Target, a bacterial KaiB domain-containing protein: MRSASNNHYTDNTEHVERYILYLFVAGATCRSADAIKNVTQICNDRLKNKYELKVIDIYQQPELARQEQIIAVPTLVKKLPVPLKRFIGDLSNIERIVASLV

Starting nanobody, numbered sequentially along the chain, as is the target: EVQLQASGGGLVQPGGSLRLSCAASGINFYLYNFSWYRQAPGKQREVVATIPVGGSDKYQDSVEGRFTISRDMAKNTVYLQMNSLKPEDTAVYFCNARNFFDPGVEYWGQGTQVTVSS

This is the structural model for those sequences.
């Protein structure tokens, strides 16, 4: 009874709808800054506390860029929730990106 | 010229709250990790909280759950909300901006005094 008393304990690691986003940029440029600005605004305005964003400089982490098959920058990758989505370019078209993230 | 203007310090009783502000000018706000540091008398300056580019904040163990770092991109301002203040939190608090792409490039604000006493 007691040692199995945790058997009614439900594993509550159910997939919480949390967005996992990678933003690939190349160095400290205006293009990188604009991409970070655009993505950060989208995440704060639409996803609020339901996202994790990782900004990746391809010059500092070239192996990760290769592993993720990044062919151009800036690129935003939505890893989760499925399906995987990629957005290439300056990421300035907020309406298109928001429509695709949900 | 880069300026980080820290404000919001003051005298507060134990259990009280303060909100520190750090207004940044002269840098591209989206290229920098921001941190709050503090220095108590006779101690080394220590990091209290960091909000990196992309938003995953980090905290010193002693303040986690009581302090919240945040930022307002429209105002180019970083905040430290300090709740449940203790006498041990008494220090001069400094904001710091460190370039995400070149961490050797960093800037410091002037300190703002926080005093927690009866």
């Amino acid at each position: 009874m007691r040692s199995a008393s945790n058997n009614h304990y439900t594993d509550n690691t159910e997939h919480v709808e949390r967005y996992i986003l990678y933003l690939f940029v190349a160095g400290a440029t205006c293009r990188s800054a604009d991409a970070i600005k655009n993505v950060t605004q989208i995440c704060n305005d639409r996803l609020k506390n339901k996202y994790e964003l990782k900004v990746i400089d391809i010059y500092q982490q070239p192996e990760l860029a290769r592993q993720e098959q990044i062919i151009a920058v800036p690129t935003l990758v939505k890893k989760l929730p499925v399906p995987l989505k990629r957005f290439i370019g300056d990421l300035s078209n907020i309406e298109r990106i928001v429509a695709s993230l949900v | 010229e880069v300026q980080l203007q820290a404000s919001g310090g003051g005298l507060v009783q134990p259990g009280g709250s303060l909100r520190l502000s750090c207004a940044a000018s002269g840098i591209n706000f989206y290229l920098y990790n921001f941190s709050w540091y503090r220095q108590a008398p006779g101690k080394q300056r220590e990091v209290v909280a960091t909000i990196p580019v992309g938003g995953s904040d980090k905290y010193q163990d002693s303040v986690e759950g009581r302090f919240t770092i945040s930022r307002d991109m429209a105002k180019n301002t970083v905040y430290l909300q300090m709740n449940s203040l203790k006498p041990e939190d008494t220090a001069v608090y400094f904001c710091n901006a460190r370039n995400f792409f070149d961490p050797g490039v960093e800037y410091w604000g002037q300190g703002t005094q926080v005093t927690v006493s009866s």

Every structure and binding outcome here is computed, with designs judged on their predicted interfaces and none measured.

## Variant 1: positions 30, 31 and 54

What happens with the binder substitutions Tyr30 to Leu, Leu31 to Arg and Gly54 to Lys? In CDR1, Tyr30 rests on the target's helical Ile36 and Lys37, and Leu31 on its Ala33. Gly54, in CDR2, grazes the target's strand residues Leu53 and Val55.

Predicted binding is much weaker, and the parent sequence stays. No reliable pose emerges, so any explanation is tentative, but long, charged side chains may fit poorly against these nonpolar spots.

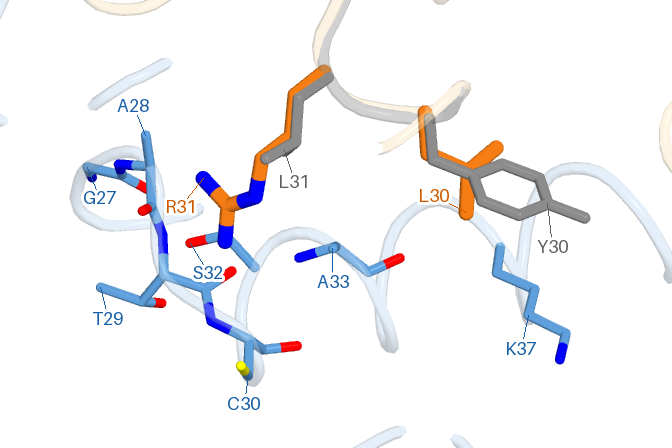
Leu31 to Arg and Tyr30 to Leu, overlaid on the parent's pose near target Ala33 and Lys37, with old side chains gray, new ones orange and target residues blue. These views use one predicted model apiece and draw its polar contacts as dashes; the text follows the consensus of the predictions, so the two can differ.

## Variant 2: positions 30, 53 and 54

How does the binder respond to Tyr30 to Leu, Val53 to Thr and Gly54 to Val? Tyr30 lies on target Ile36 and Lys37, CDR2's Val53 bridges target Ile36 and Val55, and Gly54 skims the strand.

This variant ranks far lower. The pose shifts: Leu30 moves to target Leu53, Thr53 keeps only Val55, and Val54 meets target Val25, Gly27, Ala28 and Asp57. CDR3's Phe101 loses target Gly27, Ala28 and Ile36, suggesting that valine is a poor stand-in for its broad ring.

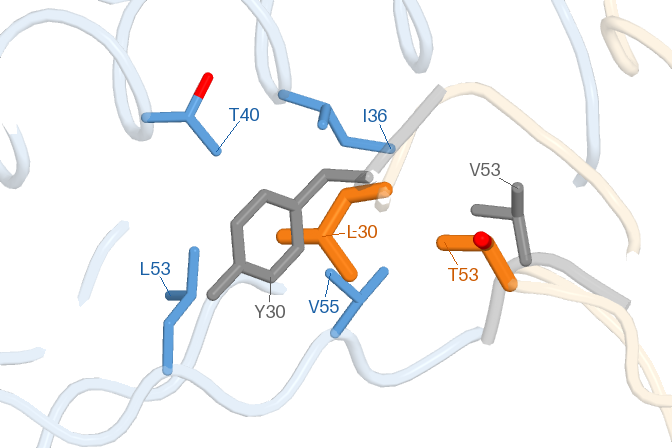
Tyr30 to Leu and Val53 to Thr near target Ile36, Leu53 and Val55, with the parent laid onto the new pose.

## Variant 3: positions 30, 31 and 101

What follows from Tyr30 to Glu, Leu31 to Tyr and Phe101 to Trp? The two CDR1 residues lie along the target helix, while Phe101 covers target Val25, Gly27, Ala28, Ile36 and Asp57.

The combination is predicted to be very harmful, and its placement is uncertain. The larger rings may crowd the site, or glutamate may replace tyrosine's packing poorly.

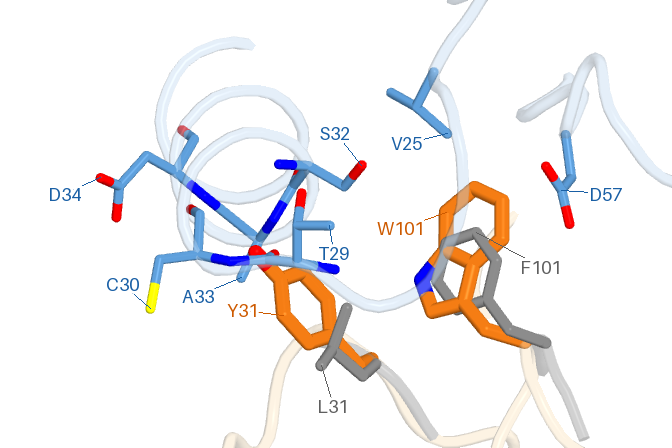
Phe101 to Trp and Leu31 to Tyr, overlaid on the parent's pose near target Val25, Ala33 and Asp57.

## Variant 4: positions 54 and 56

What do Gly54 to Ala and Ser56 to Asn do in CDR2? Gly54 only brushes target Leu53 and Val55, and Ser56 has no stable contact.

The variant is predicted to bind better and becomes the parent sequence. Ala54 packs against both target residues, Asn56 makes no lasting contact, and the binder's Val53 leaves target Val55 as the pose shifts. The added methyl plausibly fills a small gap, though neither substitution is tested alone.

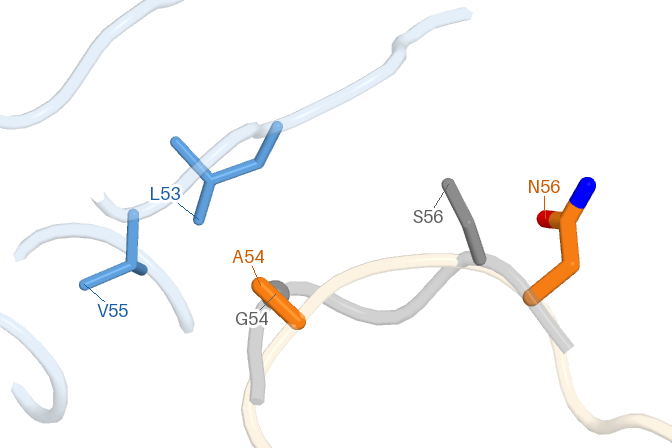
Gly54 to Ala and Ser56 to Asn beside target Leu53 and Val55.

## Variant 5: positions 30, 55 and 101

How does the new parent fare with Tyr30 to Arg, Gly55 to Ile and Phe101 to Ser? Tyr30 now touches target Ala33, Ile36 and Lys37, and CDR2's Gly55 grazes target Leu53. Phe101 covers its usual patch, with a backbone hydrogen bond to target Gln60.

The set is computed to be unfavorable. In a shifted pose, Arg30 keeps only Lys37 and Ile55 finds no steady partner. Ser101 retains the backbone bond and adds a hydrogen bond to target Asp57, but loses Val25 and Ile36. That polar gain probably cannot repay the lost hydrophobic packing.

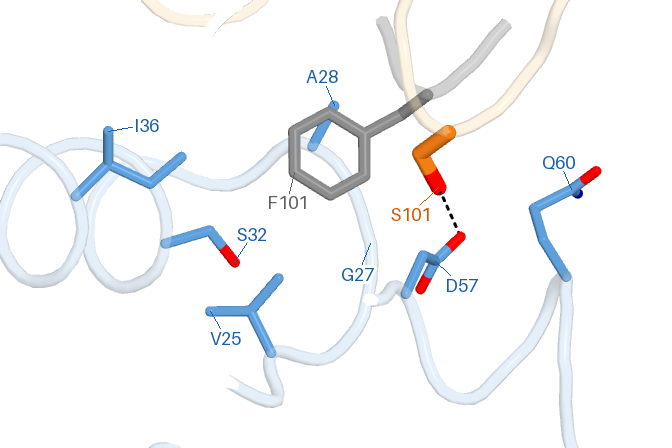
Phe101 to Ser among target Val25, Ile36, Asp57 and Gln60.

## Variant 6: positions 30 and 31

What is the effect of Tyr30 to Phe with Leu31 to Val? Tyr30 spans target Ala33, Ile36 and Lys37, and Leu31 touches target Ala28 and Ala33.

Predicted binding is far weaker. The binder shifts, bringing its framework Met73 onto target Thr40, while Phe30 holds only Lys37 and Val31 only Ala33. Reduced CDR1 packing may contribute, but the drop is large for such conservative changes.

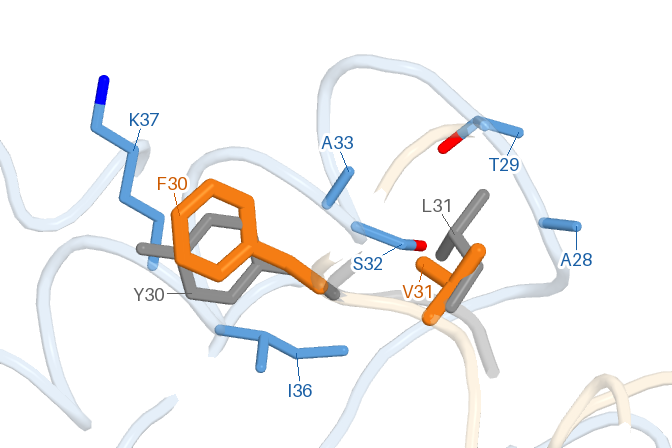
Tyr30 to Phe and Leu31 to Val near target Ala28, Ala33, Ile36 and Lys37.

## Variant 7: positions 28 and 101

Where do Asn28 to Ala and Phe101 to Met lead? CDR1's Asn28 lightly touches target Ala33, while Phe101 reaches from target Val25 to Ile36 and Asp57.

The variant ranks lower and docks differently. The binder's Ala28 has no steady contact, and Met101 lies on target Cys30 and Ala33, away from the original patch. A flexible chain may hold that surface less well than a flat ring.

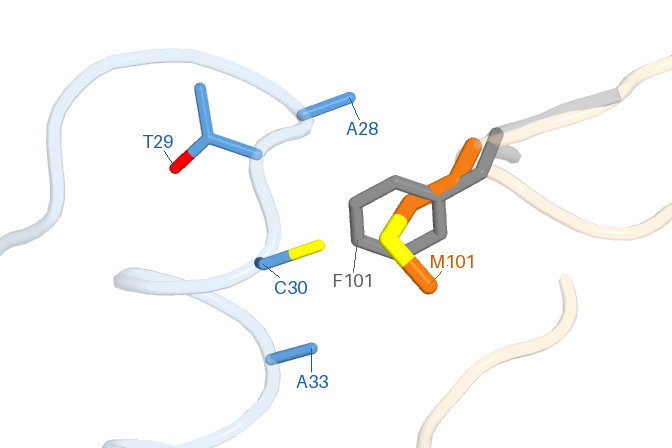
Phe101 to Met near target Cys30 and Ala33, with the parent laid onto the new pose.

## Variant 8: positions 30, 31 and 101

What comes of Tyr30 to Lys, Leu31 to Lys and Phe101 to Leu? The CDR1 pair covers target Ala28, Ala33, Ile36 and Lys37, and Phe101 fills the patch beside target Val25.

The design is predicted to bind much worse, with no dependable pose. Both aromatic rings are gone, and positive charges near target Lys37 could add repulsion.

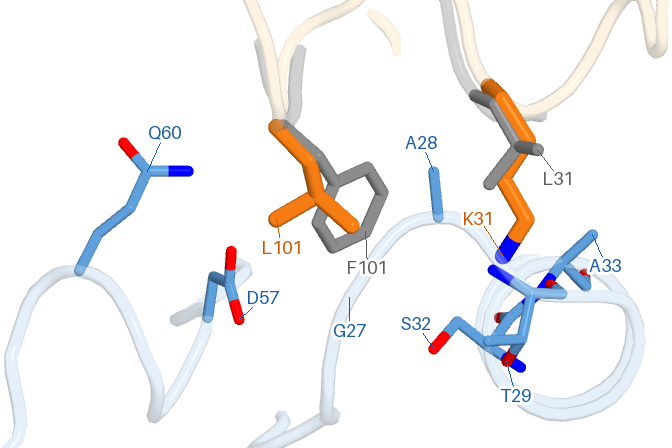
Phe101 to Leu and Leu31 to Lys, overlaid on the parent's pose near target Ala28, Ala33 and Asp57.

## Variant 9: positions 31 and 55

How do Leu31 to Tyr and Gly55 to Trp affect the interface? Leu31 sits against target Ala28 and Ala33, and Gly55 just reaches target Leu53.

The pair is computed to be strongly unfavorable. Tyr31 keeps both alanines and hydrogen bonds to the backbone of target Thr29, while Trp55 merely skims target Leu53 and Val55 in a shifted pose. The contacts do not explain the loss, though replacing glycine could strain CDR2.

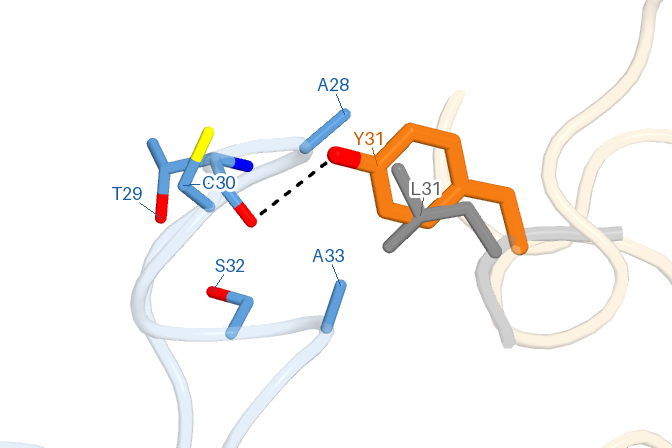
Leu31 to Tyr beside target Ala28, Thr29 and Ala33.

## Variant 10: positions 30, 31 and 55

What changes with Tyr30 to Phe, Leu31 to Met and Gly55 to Tyr? Tyr30 lies along the target helix, Leu31 meets target Ala28 and Ala33, and Gly55 grazes target Leu53.

This design ranks much lower and adopts another pose. Phe30 meets target Thr40 and Leu53, Met31 takes over Tyr30's former helix contacts, and Tyr55 reaches target Gln60. The added bulk may be hard to accommodate in the parent's arrangement.

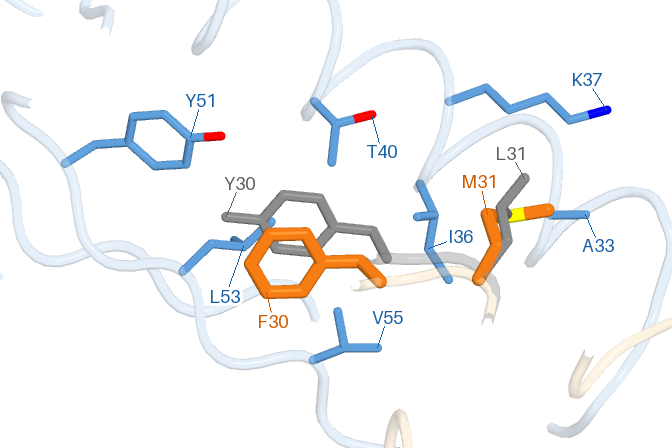
Tyr30 to Phe and Leu31 to Met near target Ala33, Ile36, Thr40 and Leu53, with the parent laid onto the new pose.

## Variant 11: positions 30, 31 and 100

What results from Tyr30 to Trp, Leu31 to Gln and Phe100 to Val? Positions 30 and 31 cover the target surface around Ala33, and CDR3's Phe100 leans on target Val55.

These substitutions are predicted to be very harmful, and no trustworthy pose results. Glutamine brings a polar group to a nonpolar spot, and valine may be too short to replace Phe100.

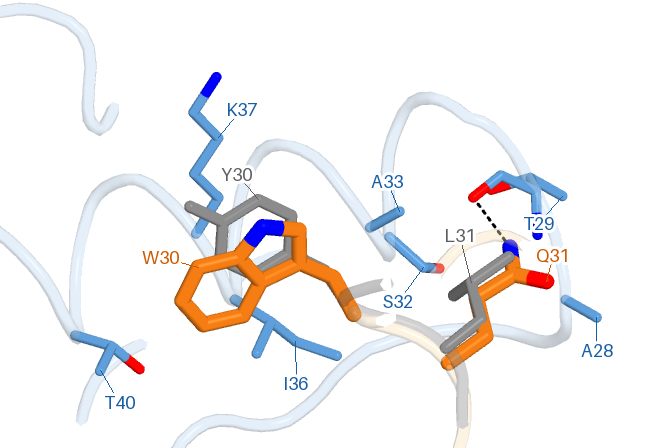
Tyr30 to Trp and Leu31 to Gln near target Ala28, Ala33, Ile36 and Lys37.

## Variant 12: positions 30, 31 and 54

How does the design do with Tyr30 to Leu, Leu31 to Ser and Ala54 to Tyr? The CDR1 pair meets the target helix, while Ala54 sits against target Leu53 and Val55.

Predicted binding is much weaker, and the binder's position is uncertain. Smaller CDR1 side chains probably give up packing, and tyrosine may not fit where alanine already touches the strand.

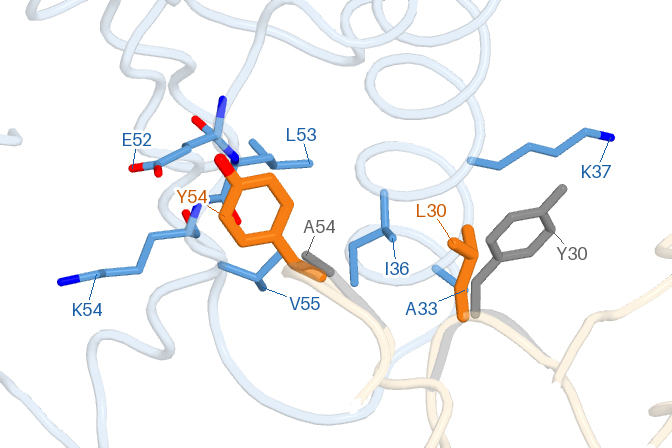
Tyr30 to Leu and Ala54 to Tyr, overlaid on the parent's pose near target Ile36, Lys37, Leu53 and Val55.

## Variant 13: positions 53, 57 and 102

What happens with Val53 to Ile, Asp57 to Thr and Asp102 to Asn in the binder? Val53 touches target Ile36, and neither aspartate, in CDR2 and CDR3 respectively, has a steady contact.

The trio is predicted to be helpful and is carried forward as the parent sequence. The pose shifts and Ile53 packs against target Val55, while Thr57 and Asn102 remain without stable partners. The larger hydrophobic side chain may fit better, or removing two negative charges may help near target Asp57; the effects are not separated.

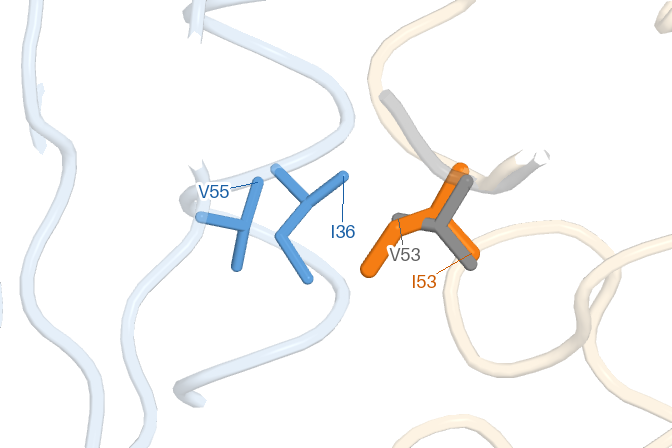
Val53 to Ile beside target Ile36 and Val55.

## Variant 14: positions 31, 54 and 58

What do Leu31 to Val, Ala54 to Gly and Lys58 to Asn bring? Leu31 touches target Ala28 and Ala33, Ala54 meets target Leu53, and CDR2's Lys58 has no steady contact.

Predicted binding is stronger, making this the parent sequence. Val31 keeps Ala33, Gly54 skims target Tyr51, Leu53 and Val55, and Asn58 has no lasting partner. Tyr30 trades target Ala33 and Ile36 for Thr40 and Gln41, hydrogen bonding to the latter. Smaller side chains may let it settle there. Val31 also appeared in variant 6, so its value may depend on its surroundings, including the tyrosine.

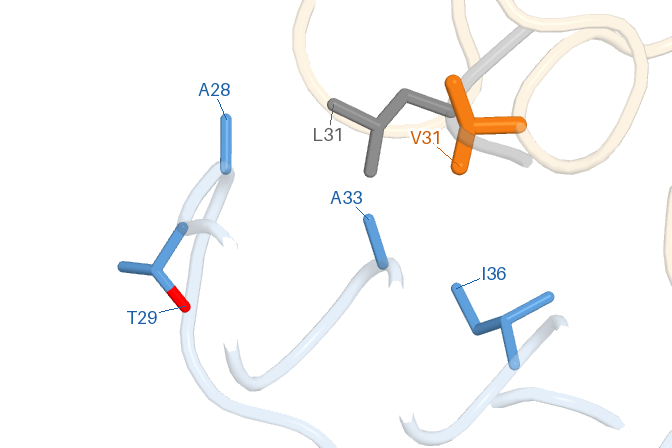
Leu31 to Val near target Ala28 and Ala33.

## Variant 15: positions 30 and 56

What is the result of Tyr30 to His and Asn56 to Ser? Tyr30 lies across target Lys37, Thr40 and Gln41, with a hydrogen bond to Gln41. In this parent, Asn56 hydrogen bonds to the backbone of target Leu53.

The variant is predicted to bind worse. His30 retains only Lys37, and Ser56 just brushes Leu53. Both hydrogen bonds disappear, probably because the shorter side chains cannot reach.

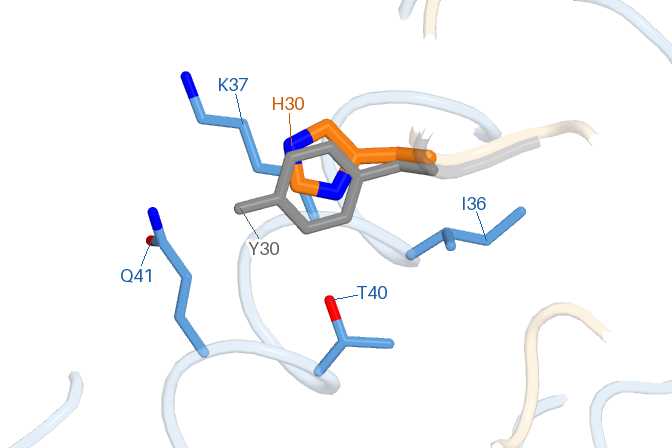
Tyr30 to His beside target Lys37, Thr40 and Gln41.

## Variant 16: positions 30, 54 and 102

How do Tyr30 to Leu, Gly54 to Asp and Asn102 to Met play out? Tyr30 holds target Lys37, Thr40 and Gln41, Gly54 skims the target strand, and Asn102 grazes target Ala28.

The set is computed to be highly unfavorable, with no reliable pose. Leucine cannot make tyrosine's hydrogen bond, and aspartate would probably press a charge against nonpolar strand residues.

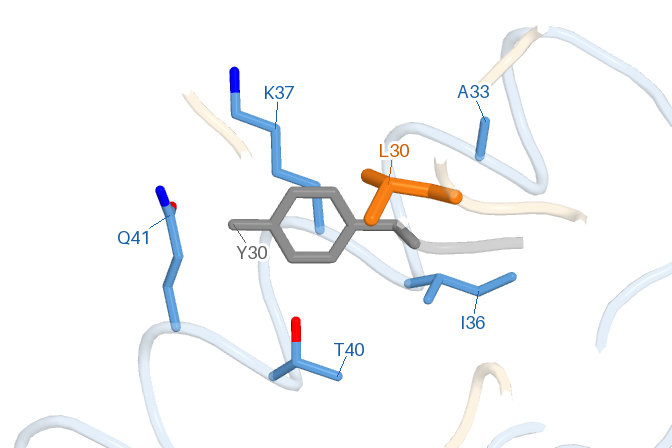
Tyr30 to Leu near target Lys37, Thr40 and Gln41.

## Variant 17: positions 30, 53 and 100

What follows from Tyr30 to Phe, Ile53 to Met and Phe100 to Ser? Tyr30 hydrogen bonds to target Gln41, and Ile53 bridges target Ile36 and Val55. Phe100 lies on target Val55 and Asp57, with a backbone hydrogen bond to target Gln60.

The variant ranks far lower and cannot be placed with confidence. Losing the tyrosine hydroxyl, isoleucine's branched shape and the ring at 100 may each contribute.

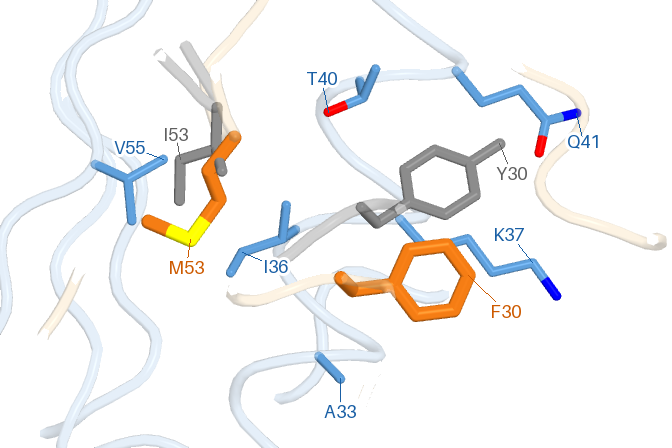
Tyr30 to Phe and Ile53 to Met near target Ile36, Gln41 and Val55.

## What the predictions favor

The best design is variant 14, which has a confidently modelled interface and is predicted to bind far better than the start: EVQLQASGGGLVQPGGSLRLSCAASGINFYVYNFSWYRQAPGKQREVVATIPIGGNTNYQDSVEGRFTISRDMAKNTVYLQMNSLKPEDTAVYFCNARNFFNPGVEYWGQGTQVTVSS

It carries Leu31 to Val, Val53 to Ile, Ser56 to Asn, Asp57 to Thr, Lys58 to Asn and Asp102 to Asn, with position 54 back at glycine.

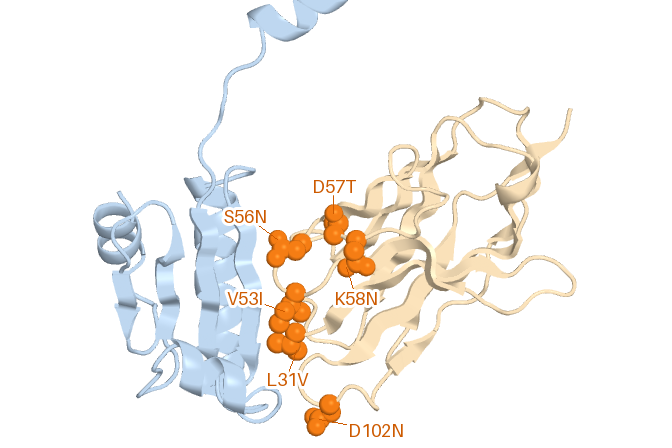
The final complex, with the target pale blue, the binder pale orange and side chains that differ from the start as orange spheres.

The predictions favor phenylalanines at binder positions 100 and 101. Phe101 covers target Val25, Gly27, Ala28, Ser32, Ile36 and Asp57, Phe100 rests on target Val55 and Asp57, and both make backbone hydrogen bonds to target Gln60. Position 30 favors tyrosine, whose ring packs along the target helix while its hydroxyl can reach Gln41. Every variant replacing one of these aromatics ranks lower, though always alongside other substitutions.

Around them, the models favor compact hydrophobic side chains: valine at 31 against target Ala33, and isoleucine at 53 between target Ile36 and Val55. Asparagine at 56 supplies a hydrogen bond to the backbone of target Leu53. Position 54 suits glycine or alanine, and 55 is best left as glycine. The predictions argue against bulk at 54 and 55, large or charged residues at 31, and trading aromatic packing for a lone polar contact.